# Swapping residues in a minibinder for a lipid transfer protein

The target was the phosphatidylglycerol/phosphatidylinositol transfer protein from Anaeramoeba flamelloides.

Target sequence: MLKLLIVLLLVSTIYCKSWELCSSSEKDILTVKTVSIVPEPIQKGKNVTITFDGTLSEAIKDPANIHLEVYMSGIKIFTKDMDMCTAQNDVPCPISAGEHKLSQSFEVPAFVPTGEFTGKIVATNYDKKEVICIKFDEKIQG

Starting binder: EPPPSKKELEDFVEIMDLAFDYIFNGGTAFKKKYEELGGKFDDNKPSEAAAAVMKLAAILVLALRQ

Co-folded model of the target and the binder:
Amino acid sequence: MLKLLIVLLLVSTIYCKSWELCSSSEKDILTVKTVSIVPEPIQKGKNVTITFDGTLSEAIKDPANIHLEVYMSGIKIFTKDMDMCTAQNDVPCPISAGEHKLSQSFEVPAFVPTGEFTGKIVATNYDKKEVICIKFDEKIQG
Amino acid sequence: EPPPSKKELEDFVEIMDLAFDYIFNGGTAFKKKYEELGGKFDDNKPSEAAAAVMKLAAILVLALRQ
Repeated sequence: MLKLLIVLLLVSTIYCKSWELCSSSEKDILTVKTVSIVPEPIQKGKNVTITFDGTLSEAIKDPANIHLEVYMSGIKIFTKDMDMCTAQNDVPCPISAGEHKLSQSFEVPAFVPTGEFTGKIVATNYDKKEVICIKFDEKIQG
Repeated sequence: EPPPSKKELEDFVEIMDLAFDYIFNGGTAFKKKYEELGGKFDDNKPSEAAAAVMKLAAILVLALRQ
């Protein structure tokens, strides 16, 4: 009983989400219900499990874009624009409207630098409507 | 804990770029760099290493895949 209360309080009081929607997100195609990243802080050389549950109000169609910015210590270290619908058969389009659920686990490579990574992901559909805009703040430890 | 060195950051930026390039275009450059940095590359699951690197940088992309 007491241990459960302590866990609930820690989750509710410590947790600024490691991600949040951008201020532009009011009419986004993707509505996020849940995102879970376990463990936090992320531990290099060990597994991380990411779960996602969300709803698309309309289909995502080619050409759709993902813009990624990554910062470390306030310095932009990486930026990339990518087609969301890739020919490598890993992200087929159209992505149907409706509910999408996903859970993945993977090992964090040991060569990843430790520290706090912040950044922004912006996805846009074929017609330039915003699919989602997320800001993240993730800590990687070793 | 000390901040990462310039070389560590440069290597990480390079491997992230190679991971995205591998996932979308294939090739051998990602495997070479991944192993150079001490990663164990599974030739039977080549996209898993690249996806792991990419997932650390782009959670939304990986979420929308499935």

Nothing was tested at the bench, so every structure and every effect on binding is a model's prediction.

## Helix 1 and the outlying contacts

The first candidate combined E8I and F12Y in the binder's helix 1. E8 had grazed the target's P113, while F12 lay against its I77, V112, P113 and F117. Of the two, the starting design was predicted to be the better binder. The candidate had no reliable pose; perhaps the tyrosine hydroxyl suited that greasy patch poorly, though E8I could also have been responsible.

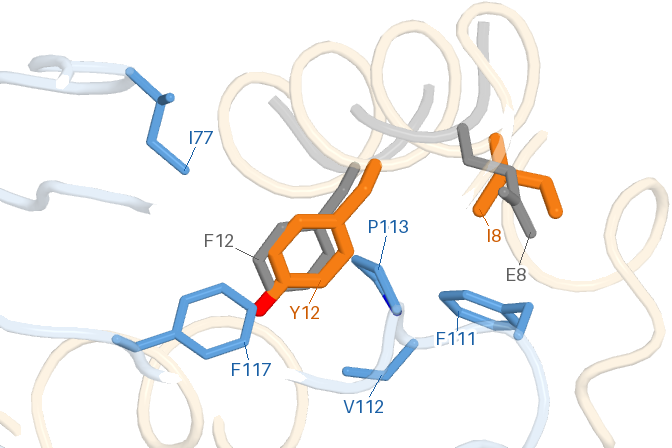
F12Y and E8I near the target's I77, P113 and F117, with old side chains gray, new ones orange and target residues blue. In every panel, a dashed line is a polar contact in that particular model; only those that persist from model to model count as bonds in the text.

E8I was next paired with F12I, putting a branched aliphatic side chain where the ring had met that patch. The modelled hold was looser than that of the working design, still the starting sequence. Again the pose was uncertain. Isoleucine may not have covered the same surface, but E8I remained a suspect.

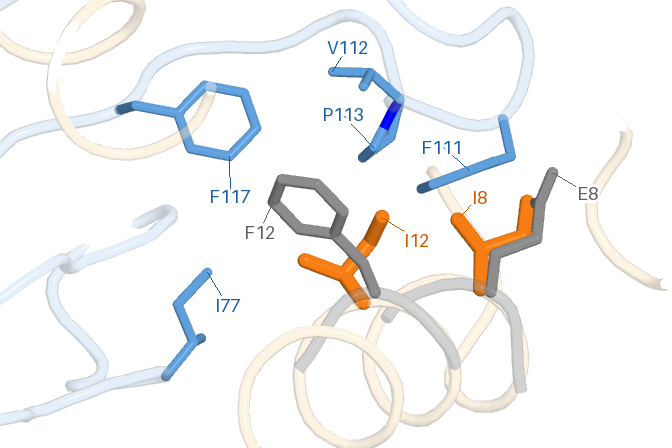
F12I and E8I beside the target's I77, V112, P113 and F117.

G39Q and Q66V changed two binder loop residues, the glycine having brushed the target's F111 and the glutamine having rested on its L102. Predicted engagement was as good as the working design's, and neither swap was kept. Q39 leaned on F111 while V66 only skimmed the target's V91 and L102, possibly an even trade.

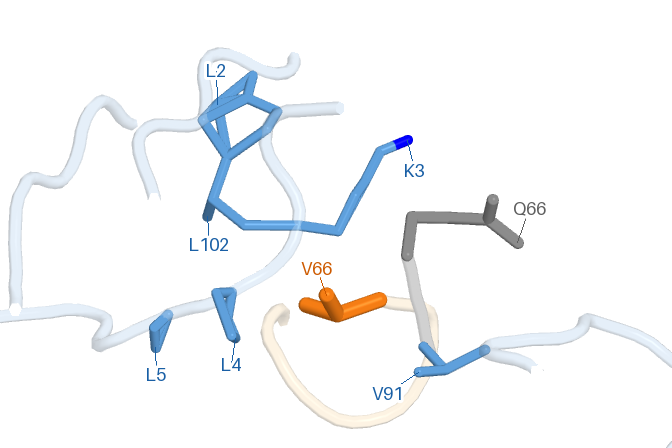
Q66V near the target's V91 and L102, with the old binder laid onto the new pose.

F12H returned to the ring on the target's I77 and P113, together with L64G in helix 4, where the leucine had just reached the target's L30 and L102. The pair appeared in the model to impair binding, and no dependable pose emerged. Histidine is more polar than phenylalanine and glycine tends to loosen helices, so either could have contributed.

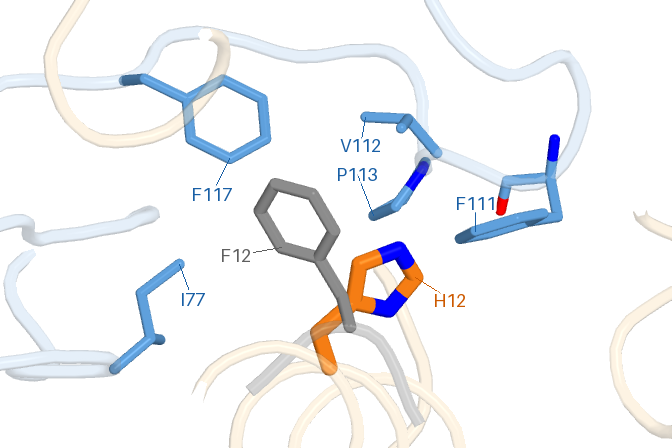
F12H among the target's I77, V112, P113 and F117.

## Helix 4 and the target's strands

A58L enlarged a binder alanine that sat against the target's L68. Neither the candidate nor the working design was predicted to bind better, so the alanine stayed. The pose was too uncertain to show where the leucine went.

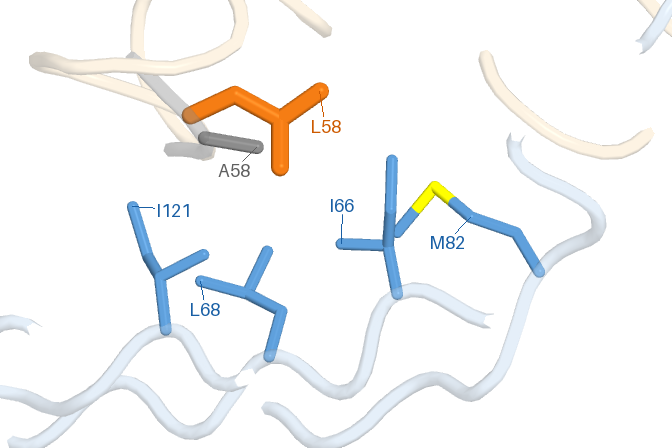
A58L near the target's I66, L68, M82 and I121.

L64I and R65N altered the end of helix 4, where L64 had lightly touched the target's L30 and L102 and R65 had lain on its V91. The computed grip was about as tight as before, and the pair was set aside. The binder shifted and neither new residue held a steady contact, suggesting that these positions mattered little at this stage.

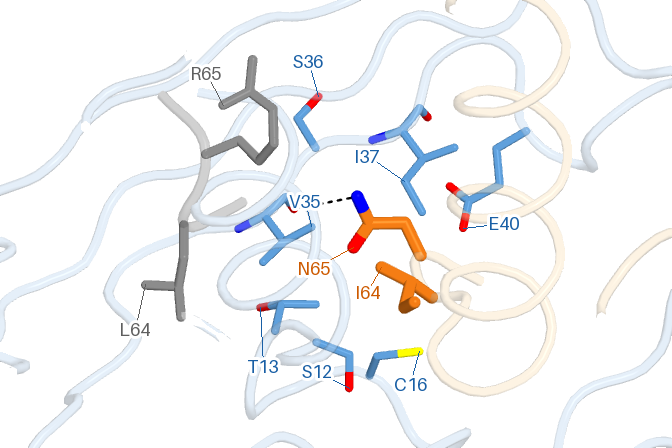
R65N and L64I with the target's V35, S36 and I37, the old binder laid onto the new pose.

At the start of helix 4, L56P replaced a leucine that nestled against the target's F106, V108 and V112. With it in place, the target was predicted to be better engaged, and this became the working design. The binder settled differently, with P56 against the target's F136 and E138, and the binder's A51 and V53 reaching the target's F106 and F111, respectively. Proline is well tolerated in a helix's first turn, and here it may have favored a better seating of the whole binder.

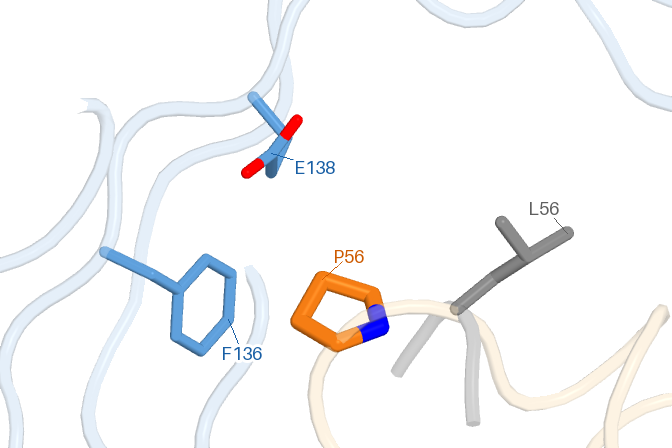
L56P beside the target's F136 and E138, with the old binder laid onto the new pose.

## The rim and the loop before helix 4

N25L changed a residue at the end of helix 1 that had only glanced off the target's Q88. It appeared to leave modelled binding unaffected and was not retained. L25 found the target's M82, but the binder's F20 lost the target's F78, which may have cancelled the gain.

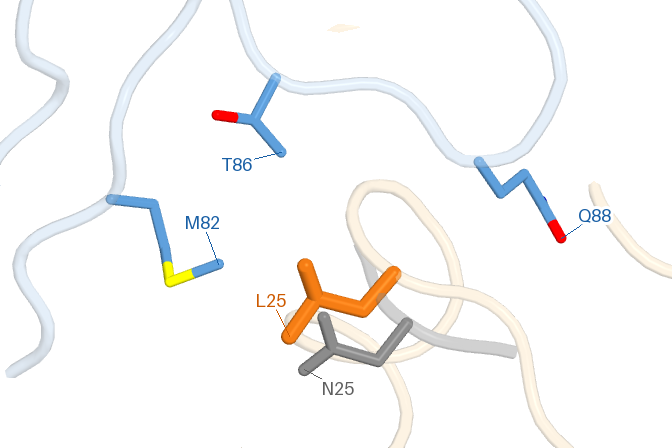
N25L with the target's M82, T86 and Q88.

E48K reversed a charge in helix 3, on the fringe of the target's Q104, S105 and F106. The prediction favored neither version, so E48 remained. Lysine made the same faint contacts, and charge probably counted for little there.

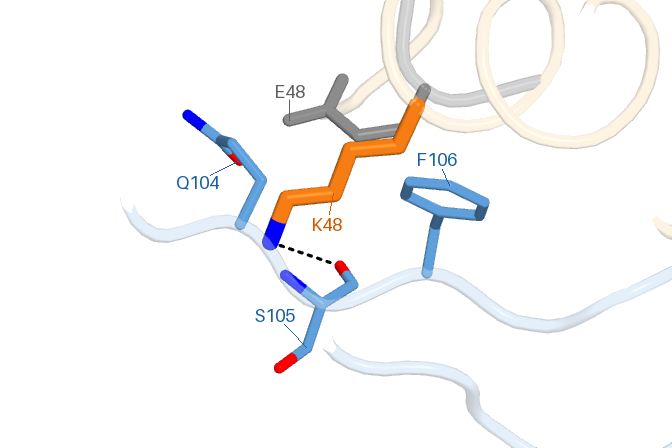
E48K next to the target's Q104, S105 and F106.

Y34M and L62K came together. In helix 2, Y34 had covered the target's P109 and F111; in helix 4, L62 had rested on its L102. The candidate was expected to hold on more loosely than the working design, and it could not be placed with confidence. Losing an aromatic contact or bringing a charge against a leucine could each explain this.

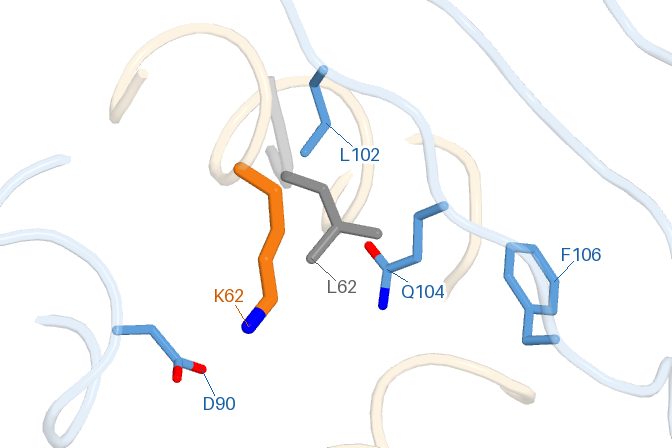
L62K near the target's D90, L102, Q104 and F106.

S47N changed a helix 3 residue with no lasting target contact, and K55P a loop lysine that lay along the target's I140. Predicted engagement was far better, and both swaps entered the working design. N47 still made no steady contact, whereas P55 met the target's L68 and F136. The binder's P56 now reached the target's I37, and its L60 the target's F52. Consecutive prolines may have stiffened the approach to helix 4, although K55P was never tried without S47N.

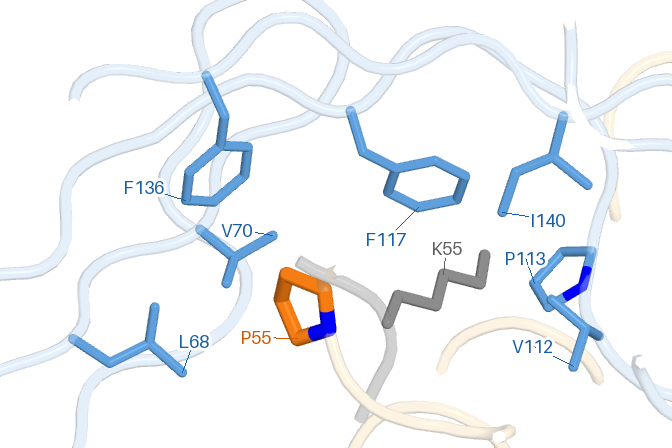
K55P among the target's L68, V70, F136 and I140.

## The N-terminal loop and the F111 patch

P4F put an aromatic ring in place of a binder proline lying on the target's M72 and P113. Binding appeared unchanged in the model, and P4 stayed. Phenylalanine touched the same residues, so its extra surface seemingly added little.

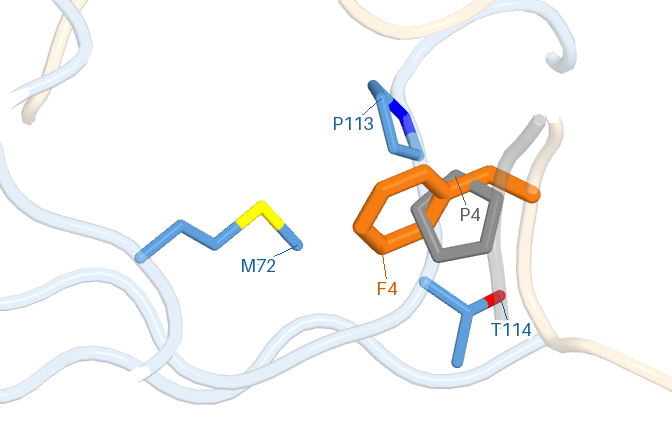
P4F by the target's M72, P113 and T114.

I15F enlarged the helix 1 residue that pressed against the target's F111. Of the two, the working design was predicted to be by far the better binder. F15 still touched F111, but the binder's V53 no longer did. The ring may have crowded a site shared by several binder side chains, though the contacts hardly explained so large a drop.

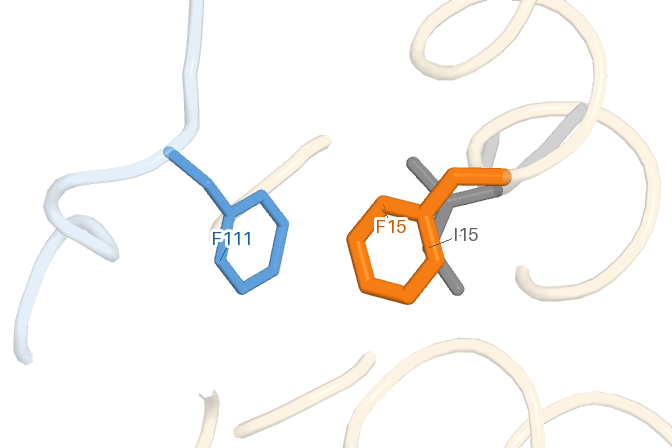
I15F against the target's F111.

## The inner face of helix 4 and its surroundings

V61W introduced a bulky side chain where the binder's valine had fitted among the target's I66, M84 and I121. The computed hold was looser than the working design's. Tryptophan kept I66, reached A87 and hydrogen-bonded to the M84 backbone, but gave up I121. It was probably too large for the valine's niche, and the new bond did not appear to compensate.

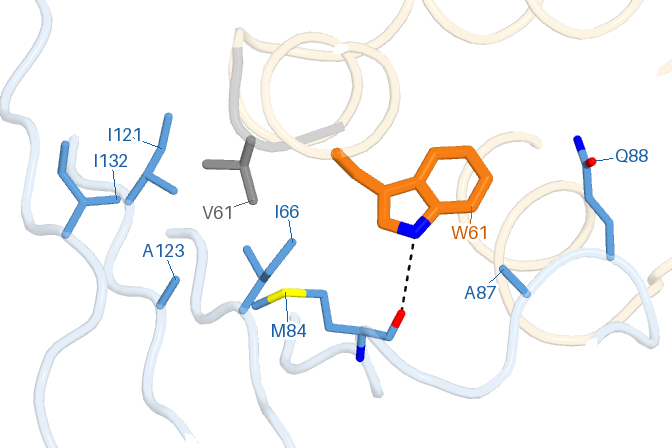
V61W among the target's I66, M84, A87 and I121.

E1K and A57L changed the binder's first residue, which had touched the target's T114, and a helix 4 alanine set against its F136. The target was predicted to be less well engaged. K1 had no persistent contact, and L57 lay on the target's W19 and I37 instead of F136. A larger residue may have fitted poorly at position 57, but the terminal swap could have shared the blame.

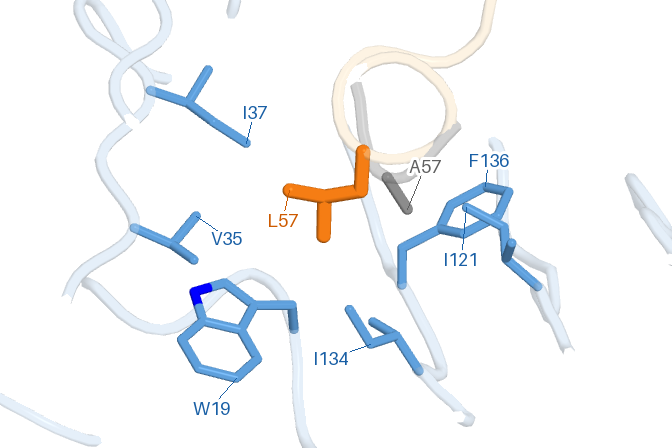
A57L with the target's W19, I37 and F136.

L9V shortened a helix 1 side chain on the target's M72, while E48Q neutralized the glutamate skirting its S105 and F106. The pair appeared to make no difference to modelled binding and was not adopted. Both residues kept their contacts, consistent with tolerant positions at the rim.

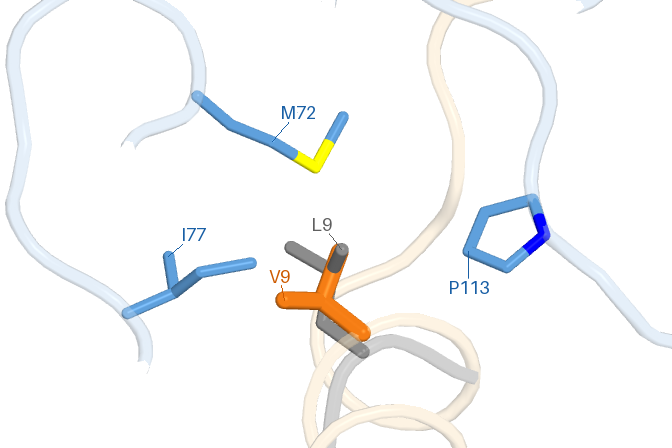
L9V near the target's M72, I77 and P113.

Y34D and A57R put charges in place of the binder's tyrosine on the target's P109 and F111 and its alanine on the target's F136. The working design was predicted to bind far better than this candidate. R57 formed salt bridges with the target's E40 and E138 and a hydrogen bond to its S18. However, D34 lost steady contact, and the binder's L37 also left F111. Uncovering that patch may have outweighed the polar gains, or arginine, like leucine, may have been too bulky.

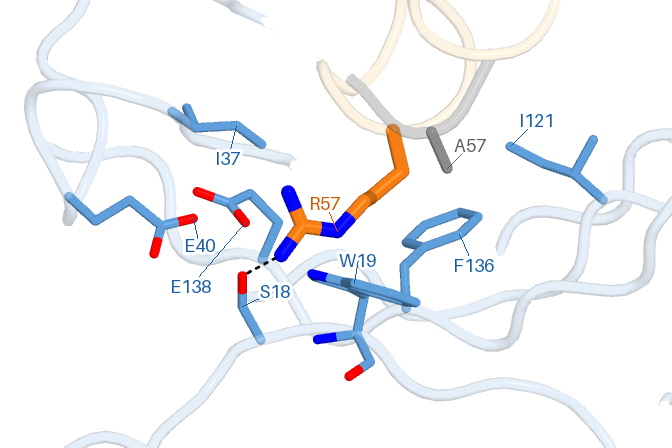
R57 of the A57R swap with the target's S18, W19, E40, F136 and E138.

## Helix 1 along the target's F78 strand

M16L exchanged a binder methionine that rested on the target's F78. The modelled grip was tighter, and the candidate became the working design. L16 stayed on F78, while the binder's F12 and F24 picked up the target's I77 and T86, respectively, and its Y22 gained a backbone hydrogen bond to the target's Q88. Leucine is less flexible than methionine and may have seated helix 1 more firmly.

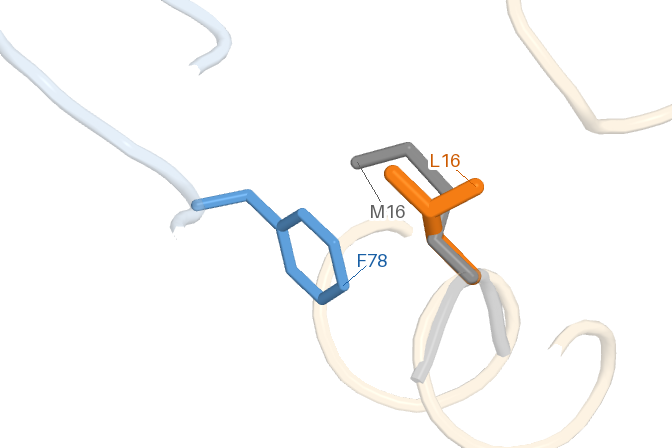
M16L against the target's F78.

F20L and V53A trimmed two binder side chains. F20 had spanned the target's L68, F78, K80 and M82, and V53 had touched its P109 and F111. Predicted engagement was far worse than for the working design. L20 fell short of L68 and A53 kept no steady contact, so lost hydrophobic packing was the likely cause, though the two swaps could not be separated.

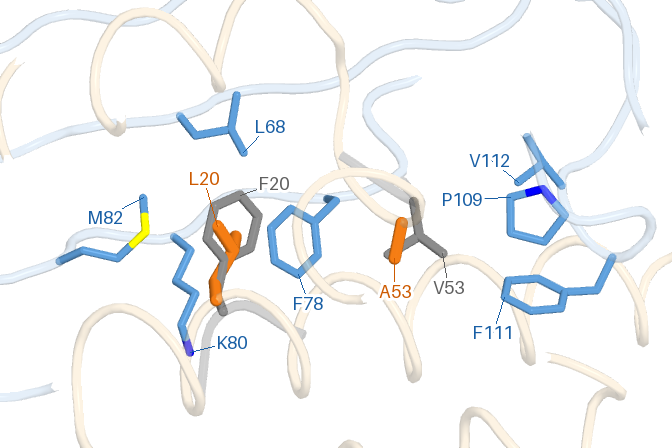
F20L and V53A with the target's L68, F78, M82, P109 and F111.

## What the target wants from a binder

The best design carried M16L, S47N, K55P and L56P. It had a confidently modelled interface and was predicted to bind far better than the start.

Final binder: EPPPSKKELEDFVEILDLAFDYIFNGGTAFKKKYEELGGKFDDNKPNEAAAAVMPPAAILVLALRQ

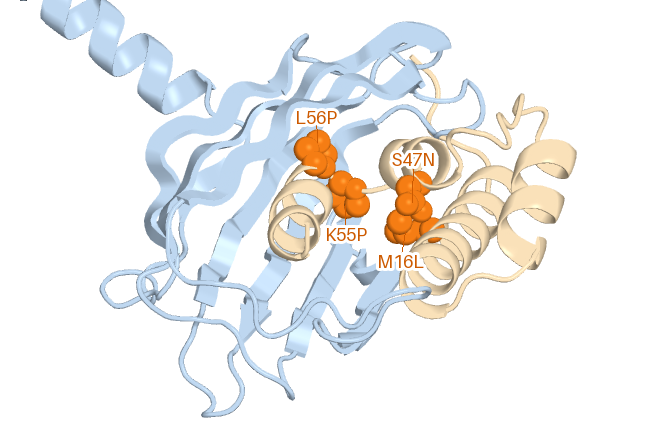
The whole final complex, with the target pale blue, the binder pale orange and side chains that differ from the start as orange spheres.

The predictions favored a largely hydrophobic interface with closely matched side-chain sizes. On binder helix 1, that meant phenylalanine at 12 for the target's I77, P113 and F117, leucine at 16 for its F78, and phenylalanine at 20 reaching its L68. The binder's D17 added a salt bridge to the target's K80, though it was never varied. The target's F111 was best served by the binder's I15, Y34, L37 and V53 together. The support for F12, F20, Y34 and V53 came only from paired swaps.

Around helix 4, the predictions favored prolines at binder positions 55 and 56, a small residue at 57 against the target's F136, and valine at 61 against its I66 and I121. Binder positions 4, 9, 25 and 48 tolerated the swaps tried without predicted gain.

The changes to avoid, on these predictions, were extra bulk at 15, 61 and probably 57, and smaller or more polar replacements for the aromatic residues. New hydrogen bonds and salt bridges did not rescue the candidates that disturbed this packing.